The target is a 4-hydroxybenzoyl-CoA thioesterase from Planctomycetales.

Target sequence: MPHFSTQRRVEFYETDMAGIVHFSNFFRYMEQAEHEFFRSLGLKISGKTAEGIEIGWPRVACQCDYRAPARYEEVITIDVTIIRQTTRSLTMSYVFSRDGKILASGEMTTVCCTMQEGALKAIEIPPSYLDRLPAVDFTGTSNNAP

Starting antibody Fv, with VH and VL each numbered sequentially: VH: QVQLQQSDAELVKPGASVKISCKASGYDFTIFAMHWVKQKPEQGLEWIGYIKPLFGKTKYNEKFKGKATLTADKSSSTAYMQLNSLTSEDSAVYFCKMHVIGYWGQGTTLTVSS VL: DIVMTQSQKFMSTSLGNRVSVTCKASQNVGEFVAWFQQKPGQSPKTLIYSASTRFSGVPDRFTGSGSGTDFTLTINNVQSEDLAEYFCQQDFNTPYTFGGGTKLEIK

Co-folded model of the target and the binder:
């Protein structure tokens, strides 16, 4: 069961002449779904520490595997799951489907960072985020209890 | 659609233990934290702690460590809070609450009476 | 522990008026503040989370504002059903502390 699920309608400007979503737009769909997921937890992708220092979640790796086309006017379901968490990062999977058929699957890794005095520094995920995030097996992909 | 159904009111003697239940429906119980809150009329609301049911991870308000024990049964989608060594100061209404921004249970009134 | 202070314990107003309930955090909590409504004999209901985002089904006459240490719940066009106690809560760091509450009375 995914940690979060959302839907979107494919818009004309996202498609090629055949009405098929250009592959690059799936990365934008993943970004939008990530923002919606954080919002559902009462979190923002950008924010500030208690000291007023800006927090961000820059992306450091992404991939997407394509299995079937998504077409103009179709409503696609995007299932988001945190599949890996470290002290400083999150890796999320994204499953794109329509009527139960998998269209694509993606993965994106983001790192919790501050920006202070022009420097971007990776930091440990703050308690305010950790307490709200779904439980994930810290050392692997399994959901087995310790 | 989210529903949190808590167990019935309890009348117990000092020194006893009680276990309050919170049965969840309408969402995946295993994924998100279940929070517990104490309310006394003149003392307001106090956060007790949470449990994330998937792995049983808990976090407690230090004030309630030793008093409250949080557990969860994934198969029945039910969270539990056990309160030990009850005194009159434990008489209150106790709420479960799904996720920090989520829905509240109806409350369970605990009365500790000699 | 982060202390959440609601300096006004009681407020009284008339139907149709605008009222503001304030909440002050003892340290910067960013936007991690929620507001709850509790009517007599009922469980609390979530009104606002993340300082300004309305919870599902909450009328738009309820608005939240603020960040850092100073937060406000504003009720526009007060209705008779708004007779309740209002609590803030910070959910930035544990323990997730609540304000003492503000009771709104309607004349």
């Amino acid at each position: 069961m995914p940690h979060f699920s959302t839907q979107r309608r494919v818009e004309f400007y996202e498609t090629d002449m055949a009405g098929i979503v250009h592959f690059s737009n799936f990365f934008r769909y993943m970004e939008q779904a990530e923002h919606e997921f954080f919002r559902s937890l009462g979190l923002k992708i950008s924010g500030k520490t208690a000291e007023g220092i800006e927090i961000g979640w820059p992306r450091v790796a992404c991939q997407c595997d394509y299995r079937a086309p998504a077409r103009y006017e179709e409503v696609i379901t995007i299932d988001v799951t945190i599949i890996r968490q470290t002290t400083r990062s999150l890796t999320m999977s994204y499953v794109f489907s329509r009527d139960g058929k998998i269209l694509a699957s993606g993965e994106m890794t983001t790192v919790c960072c501050t920006m202070q005095e022009g420097a971007l520094k990776a930091i440990e995920i703050p308690p305010s985020y950790l307490d709200r995030l779904p439980a994930v097996d810290f050392t692997g992909t399994s959901n087995n209890a310790p | 659609q989210v529903q949190l159904q808590q167990s019935d009111a309890e009348l117990v003697k000092p020194g006893a233990s009680v276990k309050i239940s919170c049965k969840a429906s309408g969402y995946d119980f295993t994924i998100f934290a279940m929070h517990w809150v104490k309310q006394k009329p003149e003392q307001g609301l106090e956060w007790i702690g949470y449990i994330k049911p998937l792995f049983g991870k808990t976090k407690y308000n230090e004030k309630f460590k030793g008093k409250a024990t949080l557990t969860a049964d994934k198969s029945s989608s039910t969270a539990y809070m056990q309160l030990n060594s009850l005194t009159s100061e434990d008489s209150a209404v106790y709420f479960c609450k799904m996720h920090v921004i989520g829905y509240w249970g109806q409350g369970t009134t605990l009365t500790v009476s000699s | 522990d982060i202390v959440m202070t609601q300096s006004q314990k009681f407020m009284s107003t008339s139907l149709g008026n605008r009222v503001s309930v304030t909440c002050k955090a003892s340290q910067n909590v960013g936007e991690f503040v929620a507001w709850f409504q509790q009517k007599p004999g009922q469980s609390p209901k979530t009104l606002i989370y993340s300082a300004s985002t309305r919870f599902s089904g909450v009328p738009d006459r309820f608005t939240g504002s603020g960040s850092g240490t100073d937060f406000t719940l504003t009720i526009n066009n007060v209705q008779s059903e708004d007779l309740a106690e209002y609590f803030c809560q910070q959910d930035f760091n544990t323990p997730y502390t609540f304000g003492g509450g503000t009771k709104l009375e309607i004349k």

All structures and binding outcomes here are computed predictions, and none has been measured in an experiment.

Q: In the starting design, VH F32 in CDR-H1 rests against target P134. Is the VH F32G variant predicted to be a weaker or stronger partner?

A: Weaker, it appears, so the starting sequence remains the working design. The variant has no reliable pose from which to read contacts. Glycine removes the aromatic ring and frees the backbone, which may cost both a nonpolar contact and some of the loop's shape.

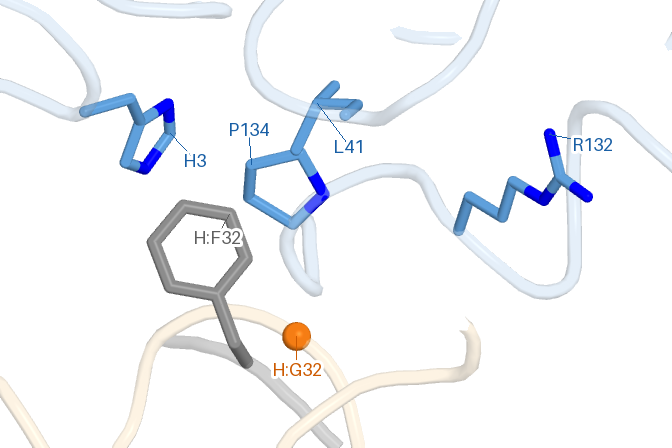
VH F32G near target H3, L41, R132 and P134, with the old side chain gray, the new one orange and target residues blue. In every panel, a dashed line is a polar contact in that particular model; the discussion ignores those that don't recur across predictions.

Q: VL S50 in CDR-L2 hydrogen-bonds to the backbone of target G42. Does VL S50K make this a weaker binder in the prediction?

A: Yes, a weaker one, and serine stays. The modelled placement is too uncertain to interpret. A long, positive lysine may fit poorly where a small hydroxyl lies against the target's backbone, especially with target K44 nearby.

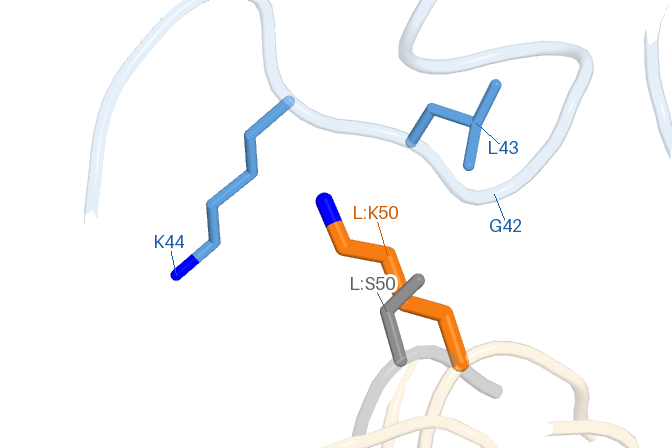
VL S50K beside target G42, L43 and K44.

Q: VH K52 in CDR-H2 hydrogen-bonds to the backbones of target L130 and L133 and leans on A135. Is predicted binding enhanced by VH K52R?

A: No, it is essentially unaltered, and lysine is retained. Arginine makes both backbone bonds but gives up the A135 contact. VH F55 also loses target V136, and VH K59 loses its salt bridge to target D131. Either positive side chain seems able to serve these backbone carbonyls.

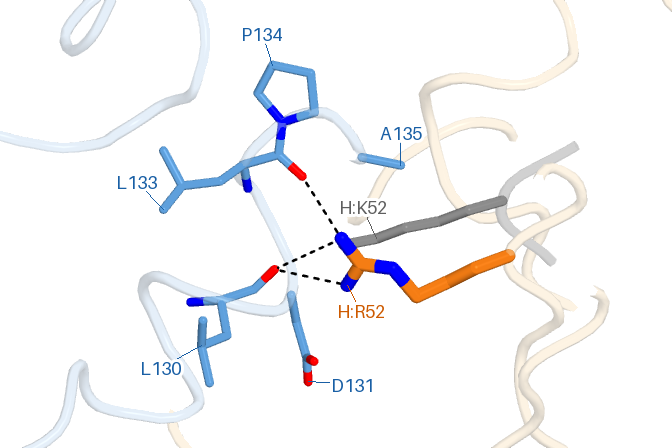
VH K52R with target L130, D131, L133 and A135.

Q: VL N28 in CDR-L1 lies against target A50 and bonds to its backbone, while VL T94 in CDR-L3 only grazes target D131. Do VL N28R and T94N together strengthen the modelled hold?

A: No, it stays roughly where it was, and neither is kept. VL R28 bonds to the backbone of target E51 instead, and VL N94 makes no lasting contact. One backbone bond may simply stand in for another, though the two effects cannot be separated.

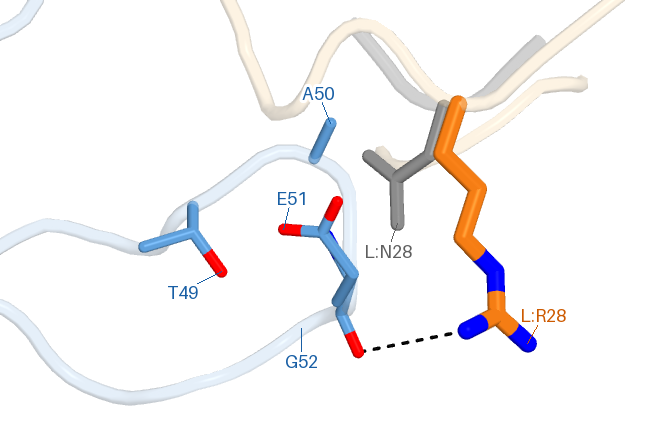
VL N28R near target T49, A50, E51 and G52.

Q: VH V100 in CDR-H3 sits against target R132. Would VH V100I make the binder better?

A: Probably not; the prediction looks unchanged, and valine stays. Isoleucine meets the same arginine, while VL N28 loses its contacts with target A50. The extra carbon apparently finds nothing useful to fill.

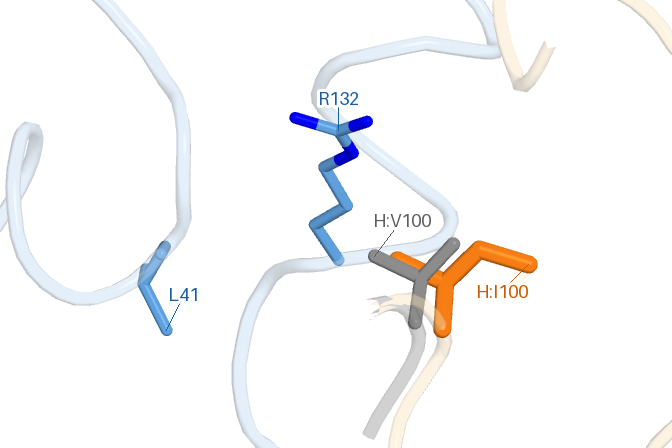
VH V100I with target L41 and R132.

Q: VL G30 in CDR-L1 has no consistent contact with the target. Could VL G30T give a tighter hold?

A: Yes, a tighter hold is predicted, and VL T30 enters the working design. Threonine only brushes target K48 and T49, so contacts explain little of the gain. A small branched residue may steady a loop that glycine leaves flexible.

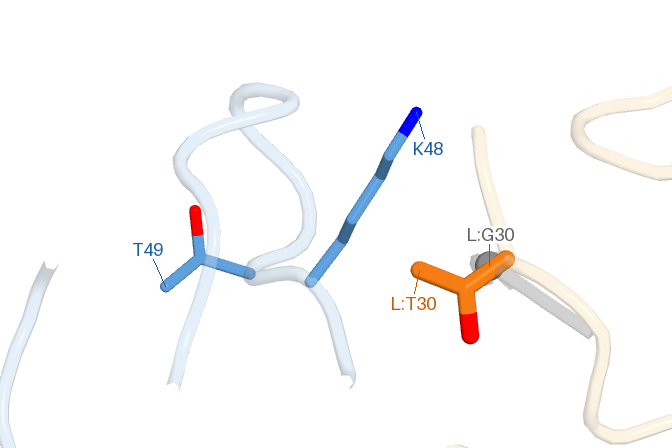
VL G30T beside target K48 and T49.

Q: VL D91 in CDR-L3 lies against target R132, forming a salt bridge and a backbone hydrogen bond with it. Is the VL D91E variant a weaker or stronger partner in the model?

A: Apparently neither, so aspartate remains. Glutamate keeps the bridge and the bond but lies less snugly on the arginine, and VH K52 picks up a contact with target D131. Either acid seems to supply the charge that suits this spot.

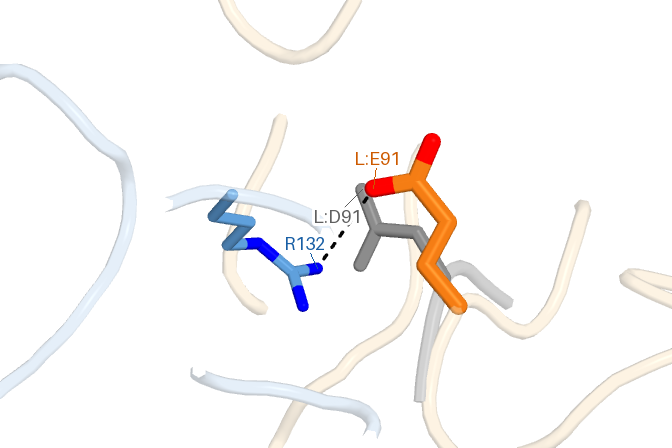
VL D91E with target R132.

Q: VL T30 lightly touches target K48 and T49. Does VL T30Y weaken predicted binding?

A: Yes, by a large margin, and threonine is kept. The complex no longer settles into a trustworthy pose. Since threonine improves on glycine and tyrosine does not, there may be room for a small side chain but not a large ring.

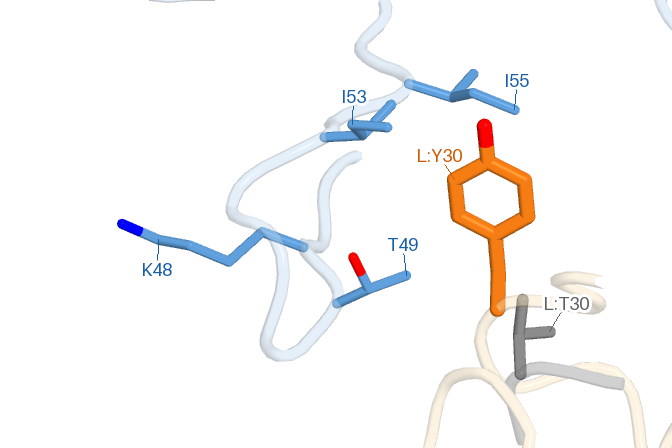
VL T30Y near target K48, T49, I53 and I55.

Q: VH K59 in CDR-H2 forms a salt bridge with target D131. Is computed binding enhanced by VH K59W?

A: No, it is greatly diminished, and lysine stays. Tryptophan rests on target P127 and offers the aspartate no charge. The bridge also disappears with VH K52R at no evident cost, so the bulky ring probably adds harm of its own.

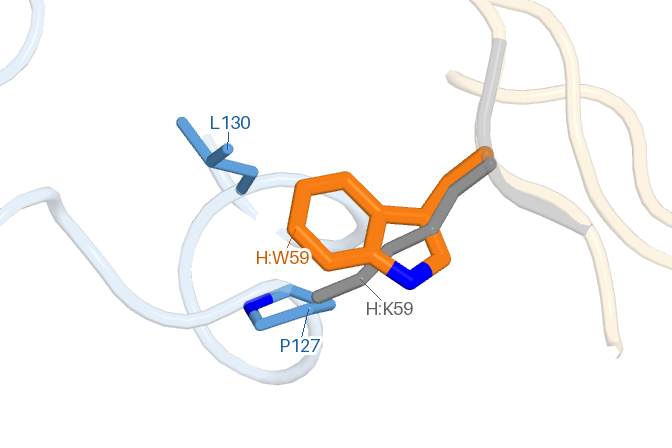
VH K59W with target P127 and L130, the old binder laid onto the new pose.

Q: VH Y50 in CDR-H2 presses against target D131 and hydrogen-bonds to it. Does VH Y50N strengthen the predicted hold?

A: No, it stays about level, and tyrosine is retained. Asparagine has no stable target contact. VH K52 also loses its bond to target L133, VH F55 its contact with V136, and VL D91 its backbone bond to R132. The contacts do not explain why so much can go at no apparent cost, although D131 has other partners in VH K59 and VL Y96.

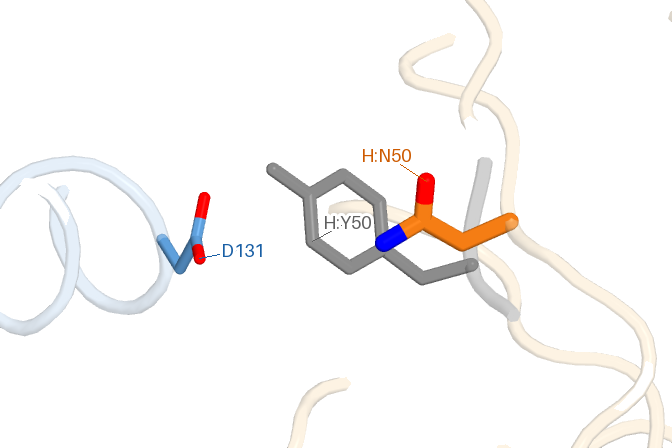
VH Y50N beside target D131.

Q: VH L54 in CDR-H2 lies on target A135. Would VH L54D make the binder better?

A: Probably, yes: predicted binding improves, and VH D54 joins the working design. Aspartate hardly reaches A135, but VH K52 now rests on that residue, and VH H99 gains a hydrogen bond to the backbone of target L41. VH F32 loses its contact with target P134. The benefit may be indirect, with a short polar residue at an exposed loop tip letting the surrounding residues settle differently.

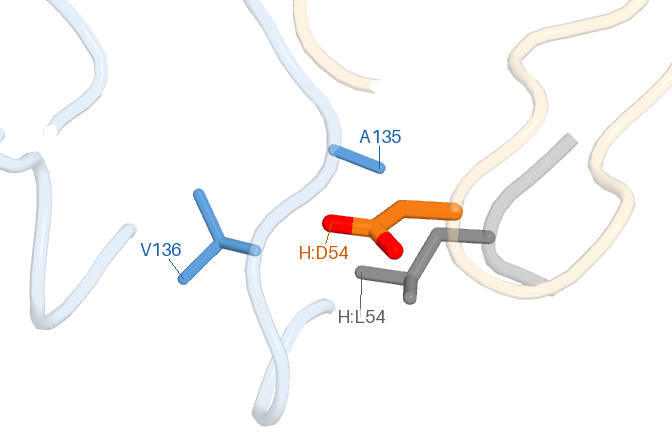
VH L54D near target A135 and V136.

Q: VH I31 in CDR-H1 contacts the target histidine H3, and VH I101 in CDR-H3 skims target S40, L41 and G42. Could VH I31V and I101T together tighten the hold?

A: Yes, the modelled hold is tighter, and both are carried forward. VH V31 still contacts the histidine, while VH T101 has no regular partner on the target. Trimming nonpolar bulk may let the loops sit more comfortably, but neither replacement is tried alone, so neither can take the credit.

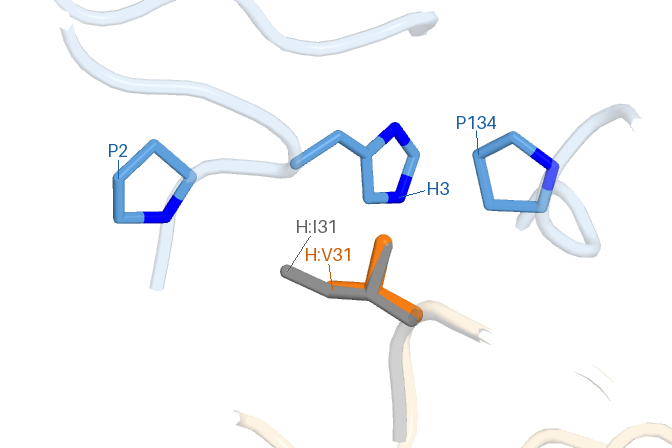
VH I31V with target P2, H3 and P134.

Q: VH D28 in CDR-H1 makes only glancing contact with target M1 and P2. Is the VH D28N variant expected to be a weaker or stronger partner?

A: Stronger, it appears, and the working design takes it up. Asparagine forms a hydrogen bond to the backbone of target P2. Its amide can donate a hydrogen to a carbonyl, which a charged aspartate cannot, and this plausibly explains the gain from so small a change in shape.

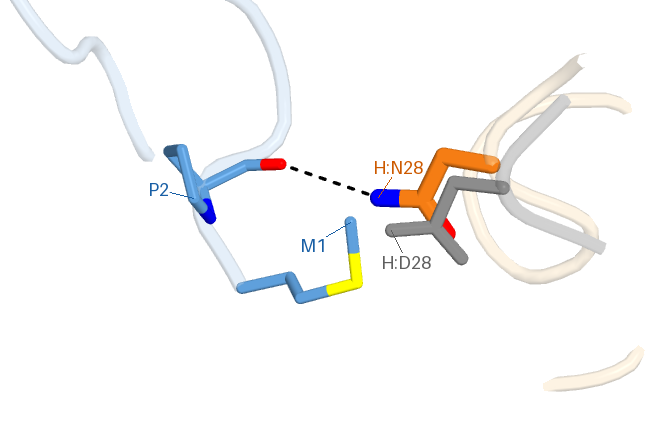
VH D28N beside target M1 and P2.

Q: VH F32 now rests against target L41. Does VH F32A make this a weaker binder in the prediction?

A: Yes, far weaker, so phenylalanine stays. Alanine makes no steady contact, VH H99 loses both its bond and its packing with target L41, and VL Y96 loses its bond to target D131. New contacts from VH V31 to target P134 and from VL S50 to target G42 do not compensate. As glycine also does worse here, the ring probably both fills space and supports the neighbouring CDR-H3.

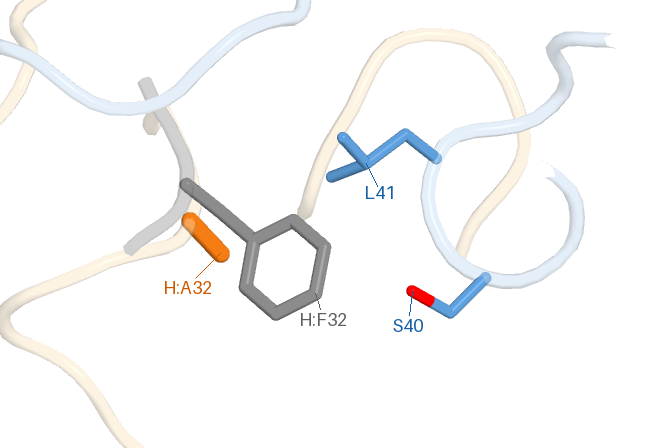
VH F32A near target S40 and L41.

Q: VH V100 still sits against target R132. Is predicted binding enhanced by VH V100T?

A: No, it is essentially unaltered, and valine is retained. Threonine has a similar shape but makes only faint contact with the arginine. With isoleucine also neutral, this position seems tolerant of modest changes in size and polarity.

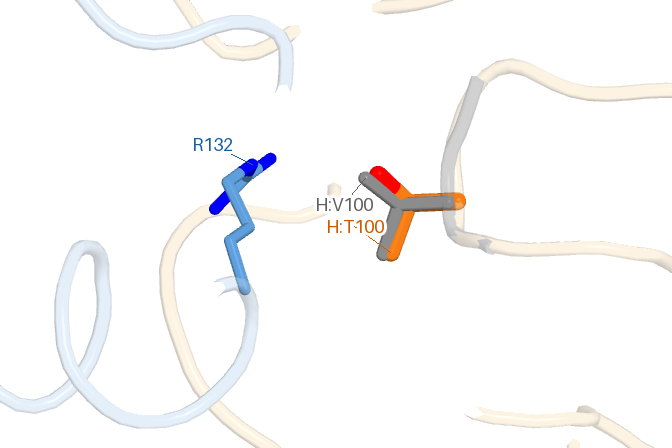
VH V100T with target R132.

The best design overall is the one reached with VH D28N. It carries VH D28N, I31V, L54D and I101T together with VL G30T. Its modelled interface is confident, and its predicted binding is far better than that of the starting design.

Final sequence: VH: QVQLQQSDAELVKPGASVKISCKASGYNFTVFAMHWVKQKPEQGLEWIGYIKPDFGKTKYNEKFKGKATLTADKSSSTAYMQLNSLTSEDSAVYFCKMHVTGYWGQGTTLTVSS VL: DIVMTQSQKFMSTSLGNRVSVTCKASQNVTEFVAWFQQKPGQSPKTLIYSASTRFSGVPDRFTGSGSGTDFTLTINNVQSEDLAEYFCQQDFNTPYTFGGGTKLEIK

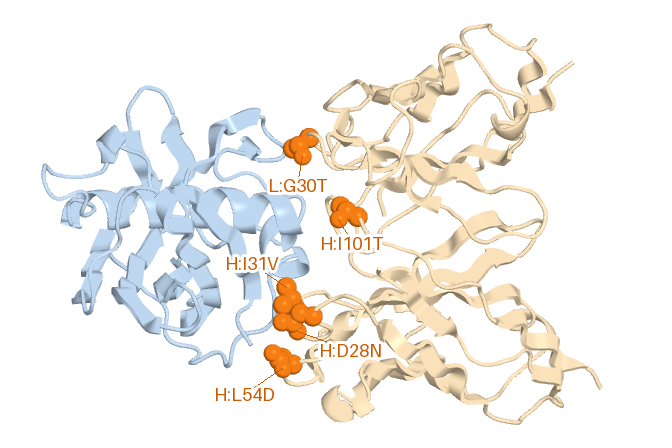
The whole final complex, with the target pale blue, the binder pale orange and side chains that differ from the start as orange spheres.

The predictions favor a binder centred on target D131 and R132 and the loop that follows them. D131 is met by a positive VH K59 and the hydroxyls of VH Y50 and VL Y96, though VH Y50 can give way to asparagine. R132 takes either acid at VL 91, with VL F32, VH H99 and a branched residue at VH 100 around it. Lysine or arginine at VH 52 serves the backbone of target L130 and L133, and VH F55 covers target A135 to D137. Beside target L41, the predictions favor a large ring at VH 32, with VH H99 bonding to the backbone. Many of these supporting residues are never varied, so their roles rest on the modelled structure alone.

Around the edges, modest side chains are favored: an amide at VH 28 for the backbone of target P2, aspartate at VH 54, threonine at VL 30, and the pairing of VH V31 with T101. The changes to avoid, by these predictions, are shrinking VH F32 to glycine or alanine, putting lysine at VL 50, and introducing a bulky ring at VL 30 or VH 59.